The target is histone deacetylase complex subunit SAP18 from Streptophytina.

Target sequence: MNRPTITVDREKTCPLLLRVFTKHGGHHSVDDFEVRGKEPKDEVQIYTWRDATLRELTDLVKEVSPTARKRDAILSFAFVYPDRRGRNVMRPVGKTASFARRPDENKTLAELSFQTGDFLDVAIYA

Starting nanobody, numbered sequentially along the chain: QVQLQESGGGLVQAGGSLRLSCTASGRTYSIDHMGWFRQAPGKDREFVAAIDLSNGRTDNAGSVKGRFTISRDNAKNTVYLQMNSLKPEDTAVYYCAALVDDDDDDDPLRLYWGQGTQVTVSS

This is the structural model for those sequences.
Amino acid sequence: MNRPTITVDREKTCPLLLRVFTKHGGHHSVDDFEVRGKEPKDEVQIYTWRDATLRELTDLVKEVSPTARKRDAILSFAFVYPDRRGRNVMRPVGKTASFARRPDENKTLAELSFQTGDFLDVAIYA
Amino acid sequence: QVQLQESGGGLVQAGGSLRLSCTASGRTYSIDHMGWFRQAPGKDREFVAAIDLSNGRTDNAGSVKGRFTISRDNAKNTVYLQMNSLKPEDTAVYYCAALVDDDDDDDPLRLYWGQGTQVTVSS
Repeated sequence: MNRPTITVDREKTCPLLLRVFTKHGGHHSVDDFEVRGKEPKDEVQIYTWRDATLRELTDLVKEVSPTARKRDAILSFAFVYPDRRGRNVMRPVGKTASFARRPDENKTLAELSFQTGDFLDVAIYA
Repeated sequence: QVQLQESGGGLVQAGGSLRLSCTASGRTYSIDHMGWFRQAPGKDREFVAAIDLSNGRTDNAGSVKGRFTISRDNAKNTVYLQMNSLKPEDTAVYYCAALVDDDDDDDPLRLYWGQGTQVTVSS
């Protein structure tokens, strides 16, 4: 997929709120996000910019999750957002592995088509 | 699918050397990295060493740096762990691991494990 690179001047750009939900062993169900105020409890709120990479997001998850810090951990990232009918869908956007650094971890929220208001669901496998 | 078979474990005196082997079979073209982890009784599994199969670059845990060397033989789909200057704290079950990058339309990144081989270092 060939998307334009976005340059963000973080000093002059208001950060966006990213609501991040983590779960060991798999992703949350999309149904877990259907009722406002009853989203999963494993939430971390992050202010970041559209040029944040999967590596940067991985490092943030590692700060709050001992399991994610393990060298055999694999993190799977998905965006959760409403379709045209207002029903949530989950779109996988990539994985990172603690075992190995890979070029795919340099993909940014912008390159992955993140939209303001999307949730980020993170499955932690270890 | 990928299968991993370790060999070369055993009993060795402190200060000695041992070489572990891990041979991969199955869809070996999908393997991105291979490496070694170990687990001592009552402890969490810990990283030992890894090698990038595309370029040969290696990474070693600090606890084994300078003593253990990971290497590969591409023709045999095999990686090795040369373990020198062994210490009793190196006693563990050693597991081979393979990071597999599957087809884009599946779950593309998975870690596969061997059955493990016991290494025991006596004082």

Every effect on binding described here comes from computation on modelled structures, with nothing measured in an experiment.

The first candidate, Asp32Glu + His33Ser + Asp101Glu + Pro108Ser, scores above the starting nanobody in predicted affinity. Binder positions 32 in CDR1 and 101 in CDR3 both form salt bridges with the target's Arg102, and the longer glutamates preserve them. Ser33 still rests against the target's Phe99 but gives up the histidine's contact with Ala100, while position 108 only grazes the target's Lys95 before and after.

Elsewhere in CDR3, Leu99 and Leu109 gain packing against the target's Ile74, and Asp106 picks up a backbone hydrogen bond to Lys95 as Asp107 loses its salt bridge there. The added hydrophobic contact may explain the gain, though no single substitution can be credited. This becomes the working design.

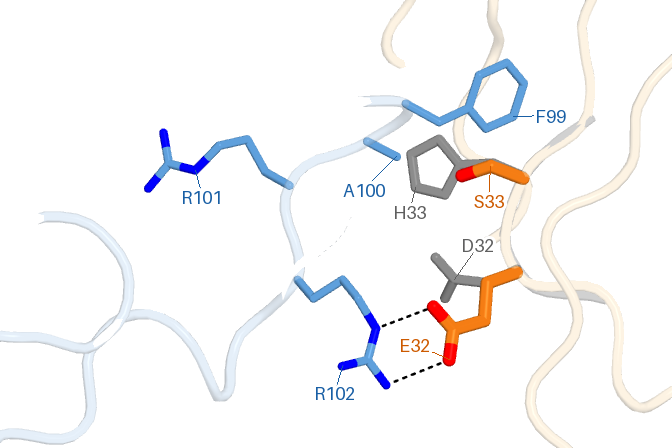
His33Ser and Asp32Glu beside the target's Phe99, Ala100, Arg101 and Arg102, with old side chains in gray, new ones in orange and target residues in blue. The close-ups each come from a single predicted structure, whose polar contacts are dashed; only those that persist from model to model count as bonds in the text.

With Met34Val + Asp59Trp + Asp107Glu + Arg110Val, predicted affinity falls steeply, and the nanobody can no longer be placed reliably on the target. The binder's Met34, Asp107 and Arg110 had only glancing contacts, but Asp59 in CDR2 formed a salt bridge with the target's Arg71. Trading that carboxylate for a bulky, neutral tryptophan is a plausible cause, although the other changes could contribute. The working design stays as it is.

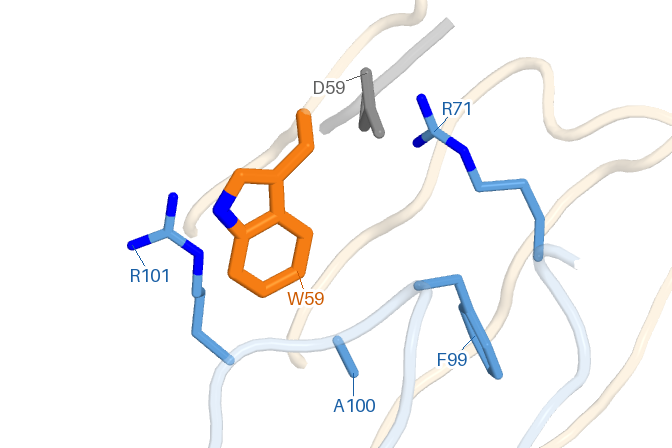
Asp59Trp near the target's Arg71, Phe99, Ala100 and Arg101.

Ser33Pro + Asp59Gly is expected to hurt binding badly. Proline keeps the contact with the target's Phe99 and adds Ala100, but its binder neighbor Glu32 loses the salt bridge to Arg102, perhaps because the ring constrains the CDR1 backbone. Gly59 has no side chain to offer the target's Arg71. A little extra packing seems a poor exchange for these charge pairs, and the candidate is dropped.

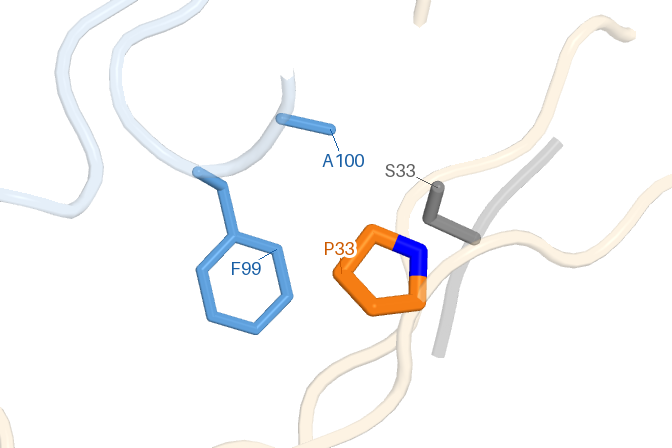
Ser33Pro next to the target's Phe99 and Ala100.

Next comes Glu101Trp + Asp107Val, which scores far below the working design in predicted binding. Where the binder's Glu101 paired with the target's Arg102, tryptophan hardly reaches it. Val107 settles against the target's Gly94, and the rest of CDR3 rearranges its contacts: Leu109 gains Thr96 and a backbone hydrogen bond to Lys95, Asp106 loses its own bond to Lys95, and both Leu99 and Leu109 leave Ile74. The new contacts apparently cannot repay the lost salt bridge and hydrophobic packing, so neither substitution is kept.

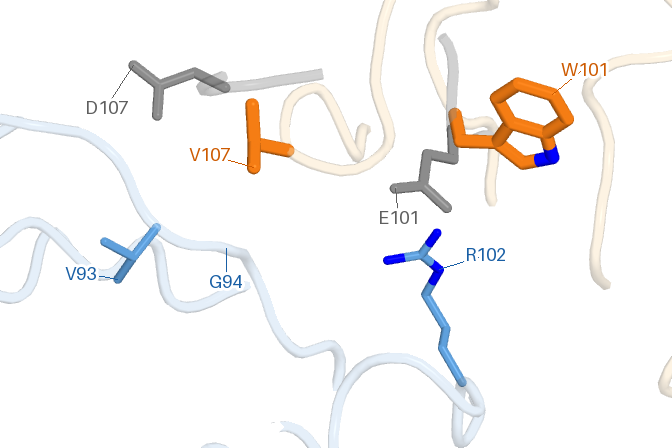
Asp107Val and Glu101Trp with the target's Val93, Gly94 and Arg102, the old binder overlaid on the new pose.

Glu32Lys + Gly35Arg + Asp59Gly + Asp106Gly is predicted to be very harmful, leaving no trustworthy model of the complex. Lys32 puts a positive charge where the binder had paired with the target's Arg102, and Gly59 removes the partner of Arg71. Gly106 replaces an aspartate that lay against the target's Pro92 and made a backbone hydrogen bond to Lys95. Arg35 also brings a long, charged side chain to a spot near the target's Phe99 that previously held none. Stripping acids and adding bases probably suits this positively charged surface poorly, and the set is discarded.

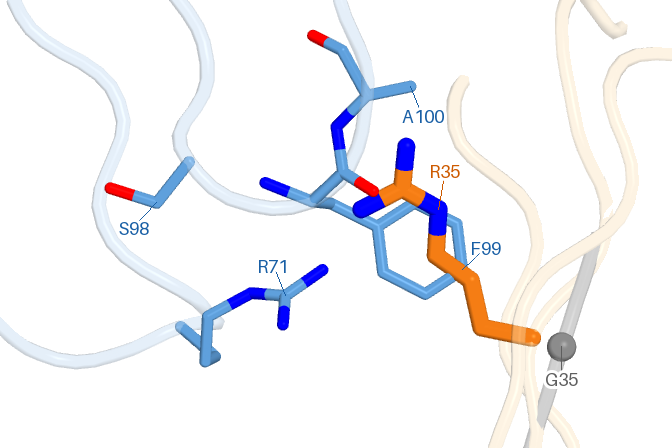
Gly35Arg near the target's Arg71, Ser98, Phe99 and Ala100, with the variant superimposed on the earlier design's pose.

The combination Ala50Ile + Leu99Phe + Asp107Pro + Leu109Phe is expected to reduce affinity sharply, and it too yields no dependable pose. In the working design, Ala50 of CDR2 touches the target's Phe99, the binder's Leu99 sits against Ile74, Ala97 and Phe99, and Leu109 lies along Ile74, Lys95 and Arg102. Enlarging all of these at once may overfill a surface that already fits closely, while proline at 107 could reshape CDR3. The smaller residues and Asp107 remain.

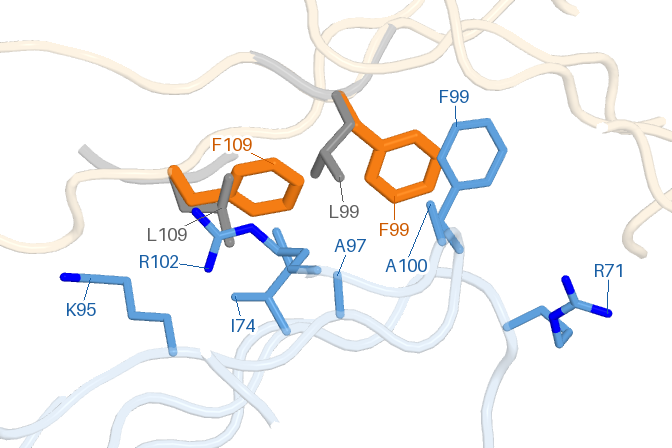
Leu99Phe and Leu109Phe among the target's Ile74, Lys95, Ala97, Phe99 and Arg102, with the variant placed on the earlier design's pose.

For Asp52Tyr + Ser108Ile, predicted affinity falls a long way, and the binding pose becomes uncertain. The binder's Asp52 in CDR2 had no persistent contact with the target, and Ser108 only brushed Lys95, so the contacts do not explain the loss. An effect on loop shape is possible but unproven. The working design is unchanged.

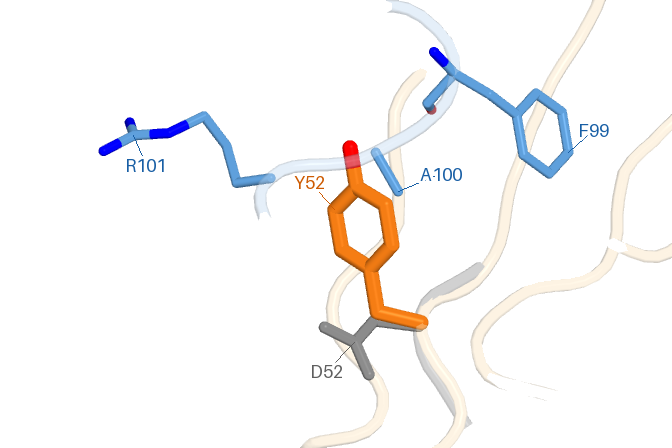
Asp52Tyr near the target's Phe99, Ala100 and Arg101, with the variant overlaid on the earlier design's pose.

Met34Arg + Ser108Asp is expected to hurt binding, and is set aside. The contacts look the same before and after, with binder position 34 skimming the target's Phe99 and position 108 skimming Lys95. The new aspartate forms no salt bridge despite the nearby lysine. Since residue 34 usually points into a nanobody's core, a charge there may disturb the support for CDR1, but the interface itself offers no explanation.

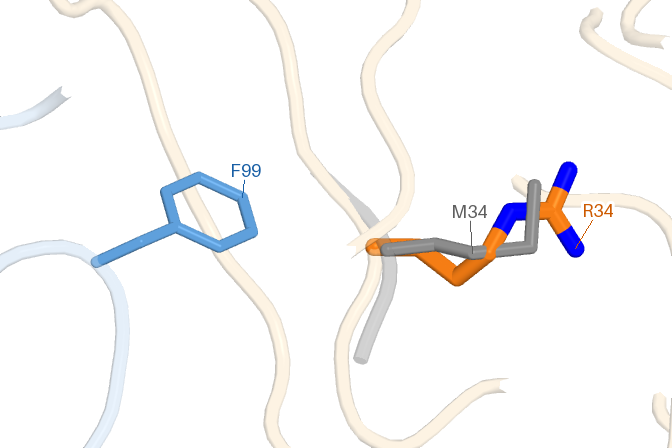
Met34Arg and the target's Phe99.

Predicted affinity falls heavily with Met34Tyr + Gly35Val + Leu99Phe + Asp107Thr, for which no convincing complex emerges. Binder positions 34, 35 and 99 all lie near the target's Phe99, and each becomes larger, while Thr107 removes a negative charge near Lys95. Crowding around the target's aromatic ring is a reasonable guess. Leu99Phe has now appeared twice with a lost pose, though both times alongside other changes. None of these substitutions is carried forward.

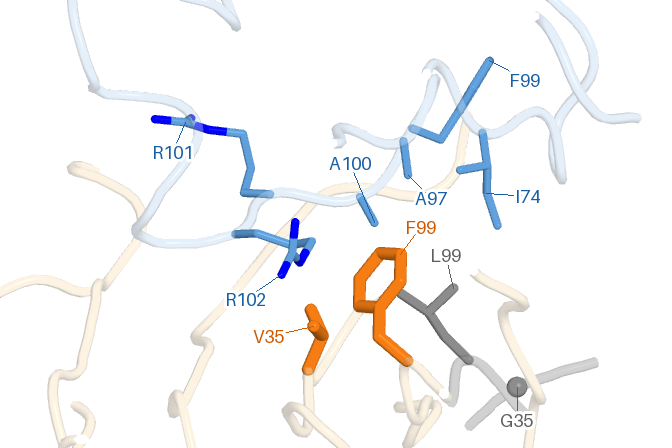
Leu99Phe and Gly35Val with the target's Ile74, Ala97, Phe99 and Arg102.

Glu32Leu + Asp107Glu scores below the working design in modelled affinity and is not adopted. Leucine can still lie against the target's Arg102, but it cannot form the salt bridge that glutamate did. Glu107 only grazes the target's Lys95. Meanwhile the binder's Leu99 loses Ile74, Asp106 loses its backbone hydrogen bond to Lys95, and Glu101 comes close to the like charge of the target's Asp104. The result suggests that nonpolar contact with Arg102 is no full replacement for charge pairing, although the shifts in CDR3 may matter too.

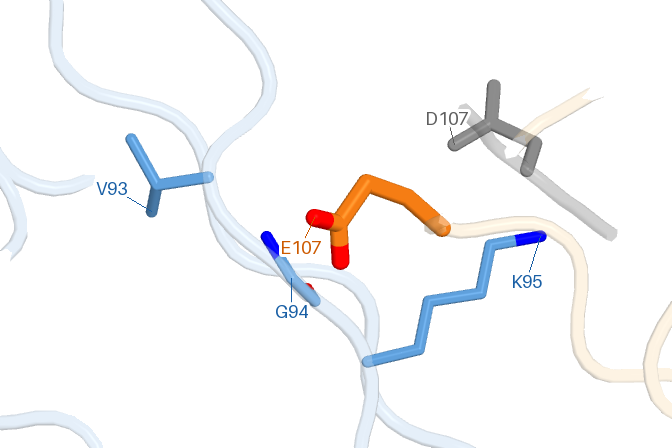
Asp107Glu beside the target's Val93, Gly94 and Lys95, with the old binder superimposed on the new pose.

Asp59Glu + Leu109Ser is predicted to be highly harmful, with no reliable pose remaining. Glutamate keeps the binder's negative charge at 59, but its extra length may not suit the pairing with the target's Arg71. Serine is small and polar, so it cannot reproduce the packing of Leu109 against the target's Ile74 and the long side chains of Lys95 and Arg102. Either change could be responsible, and both are left out.

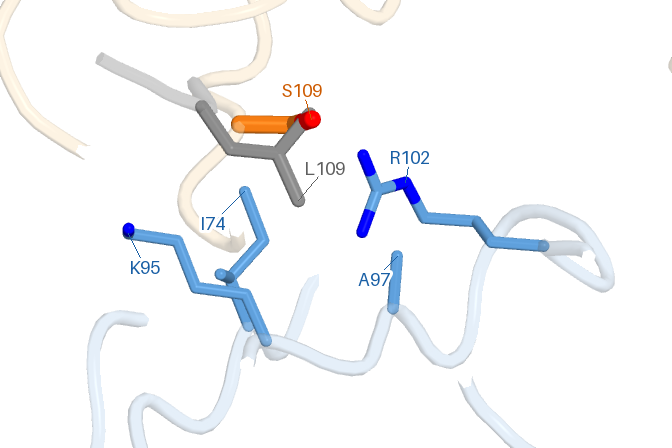
Leu109Ser facing the target's Ile74, Lys95, Ala97 and Arg102, with the variant placed on the earlier design's pose.

Asp52Arg + Arg57Asp is expected to enhance affinity. Neither of these CDR2 positions had a lasting contact with the target, and Asp57 still has none. Arg52, however, now hydrogen bonds to the backbone of the target's Arg101, and the binder's Ala97 gains packing against the target's Phe99. Arginine is long, flexible and a good hydrogen bond donor, which may let it reach a backbone that aspartate could not. The paired swap also leaves the net charge unchanged. Both substitutions enter the working design, with the credit undivided.

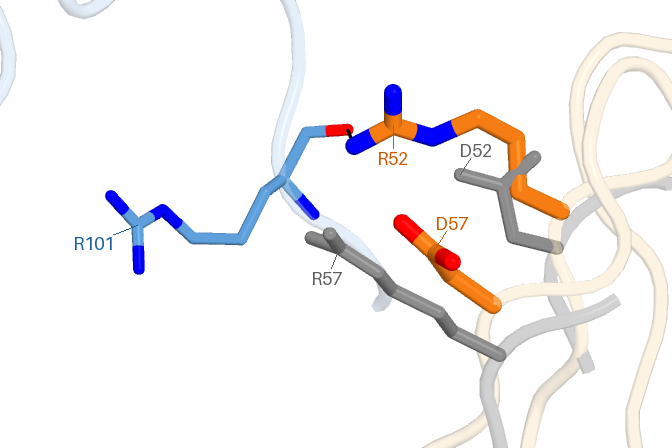
Asp52Arg and Arg57Asp with the target's Arg101.

With Ser33Phe + Leu111Phe, the design scores far below the new working design in predicted affinity, and its pose cannot be assigned with confidence. The binder's Ser33 touched the target's Phe99, while Leu111 in CDR3 lay against both Asp72 and Phe99. Aromatic partners might seem attractive for a phenylalanine, but these rings may demand more room than the site allows. Serine and leucine stay.

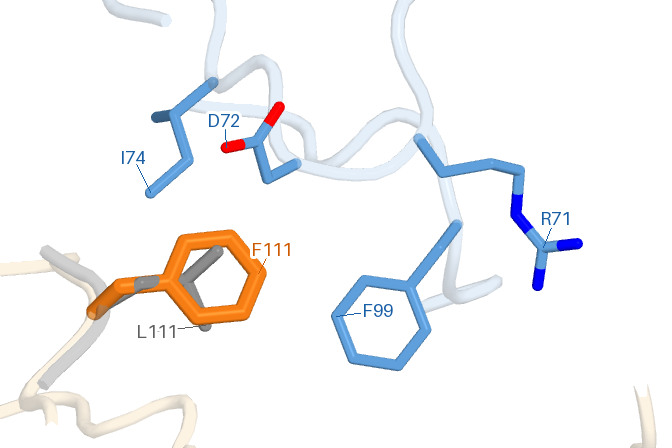
Leu111Phe near the target's Arg71, Asp72, Ile74 and Phe99.

Tyr29Ser + Asn55Asp is expected to help binding, and both substitutions join the working design. Binder positions 29 in CDR1 and 55 in CDR2 make no consistent contact with the target before or after, so direct interactions do not account for the gain. An extra negative charge near a basic surface, or a change in loop flexibility, might contribute.

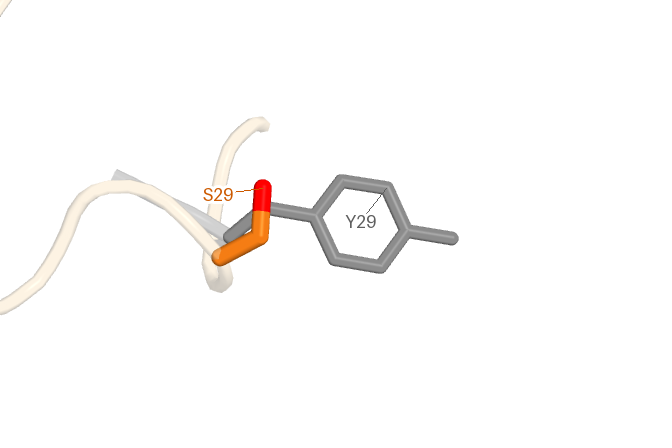
Tyr29Ser, with no target residue close enough to be drawn.

Glu32Pro + Leu111Ile is expected to reduce affinity greatly. Ile111 keeps the leucine's contacts with the target's Asp72 and Phe99 and adds Ile74, but the binder's Leu99 loses its own hold on Ile74. Pro32 gives up the salt bridge to Arg102, Ser33 comes away from the target's Phe99, and Arg52 loses its hydrogen bond to the backbone of Arg101. This pattern would fit proline both removing a useful charge and distorting CDR1, though isoleucine may share the blame. The pair is rejected.

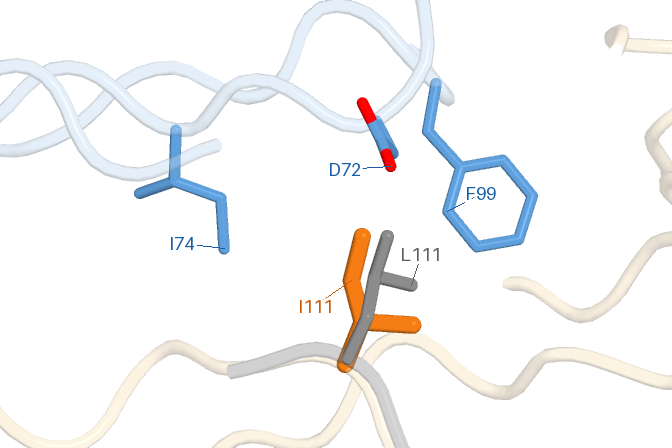
Leu111Ile against the target's Asp72, Ile74 and Phe99.

Under Leu99Asn + Asp107Met, predicted affinity falls drastically and no well-defined complex is found. In the current working design, the binder's Leu99 nestles among the target's Ile74, Ala97, Phe99 and Arg102, and Asp107 again forms a salt bridge with Lys95. Asparagine would put a polar amide into that largely hydrophobic patch, and methionine cannot pair with the lysine's charge. Neither is retained.

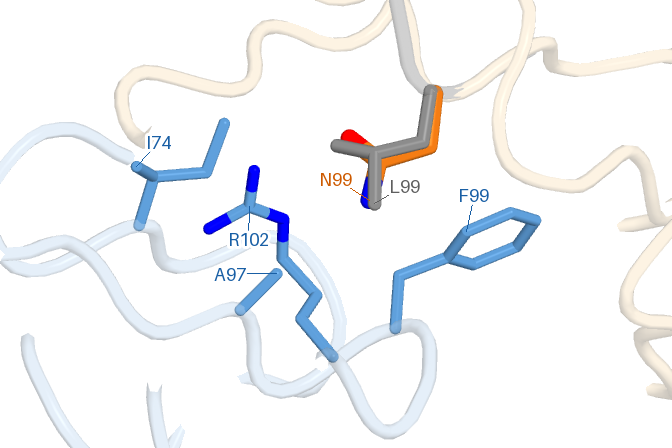
Leu99Asn among the target's Ile74, Ala97, Phe99 and Arg102, with the variant overlaid on the earlier design's pose.

The best design overall therefore carries Tyr29Ser + Asp32Glu + His33Ser + Asp52Arg + Asn55Asp + Arg57Asp + Asp101Glu + Pro108Ser. Its predicted affinity is far above that of the starting nanobody, and its interface is modelled with confidence.

Final sequence: QVQLQESGGGLVQAGGSLRLSCTASGRTSSIESMGWFRQAPGKDREFVAAIRLSDGDTDNAGSVKGRFTISRDNAKNTVYLQMNSLKPEDTAVYYCAALVEDDDDDDSLRLYWGQGTQVTVSS

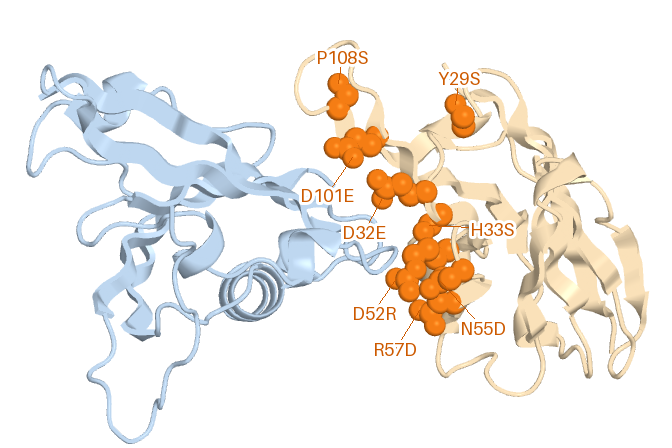
The whole final complex, with the target in pale blue, the binder in pale orange and side chains that differ from the start as orange spheres.

For this target, the predictions favor a close-fitting, mostly hydrophobic surface around its Phe99 and Ile74. The binder supplies small side chains at Ser33, Ala50 and Ala97, and leucines at 99, 109 and 111. Framework residues Phe37 and Phe47 cover the target's Phe99 and Arg71, with Trp113 resting against Asp72.

Around that center, the predictions favor matching charges: the binder's Glu32 and Glu101 for the target's Arg102, Asp59 for Arg71, and Asp107 for Lys95, although that last pairing comes and goes. The binder's basic residues have specific partners too, with framework Arg45 meeting the target's Asp72 and Arg52 reaching the backbone of Arg101.

The models disfavor removing or reversing those acidic charges, adding bulk around the target's Phe99, making the binder's Leu99 or Leu109 polar, and placing proline at binder position 32 or 33. Because every candidate combined substitutions, these preferences are firmer as a pattern than as a verdict on any one residue.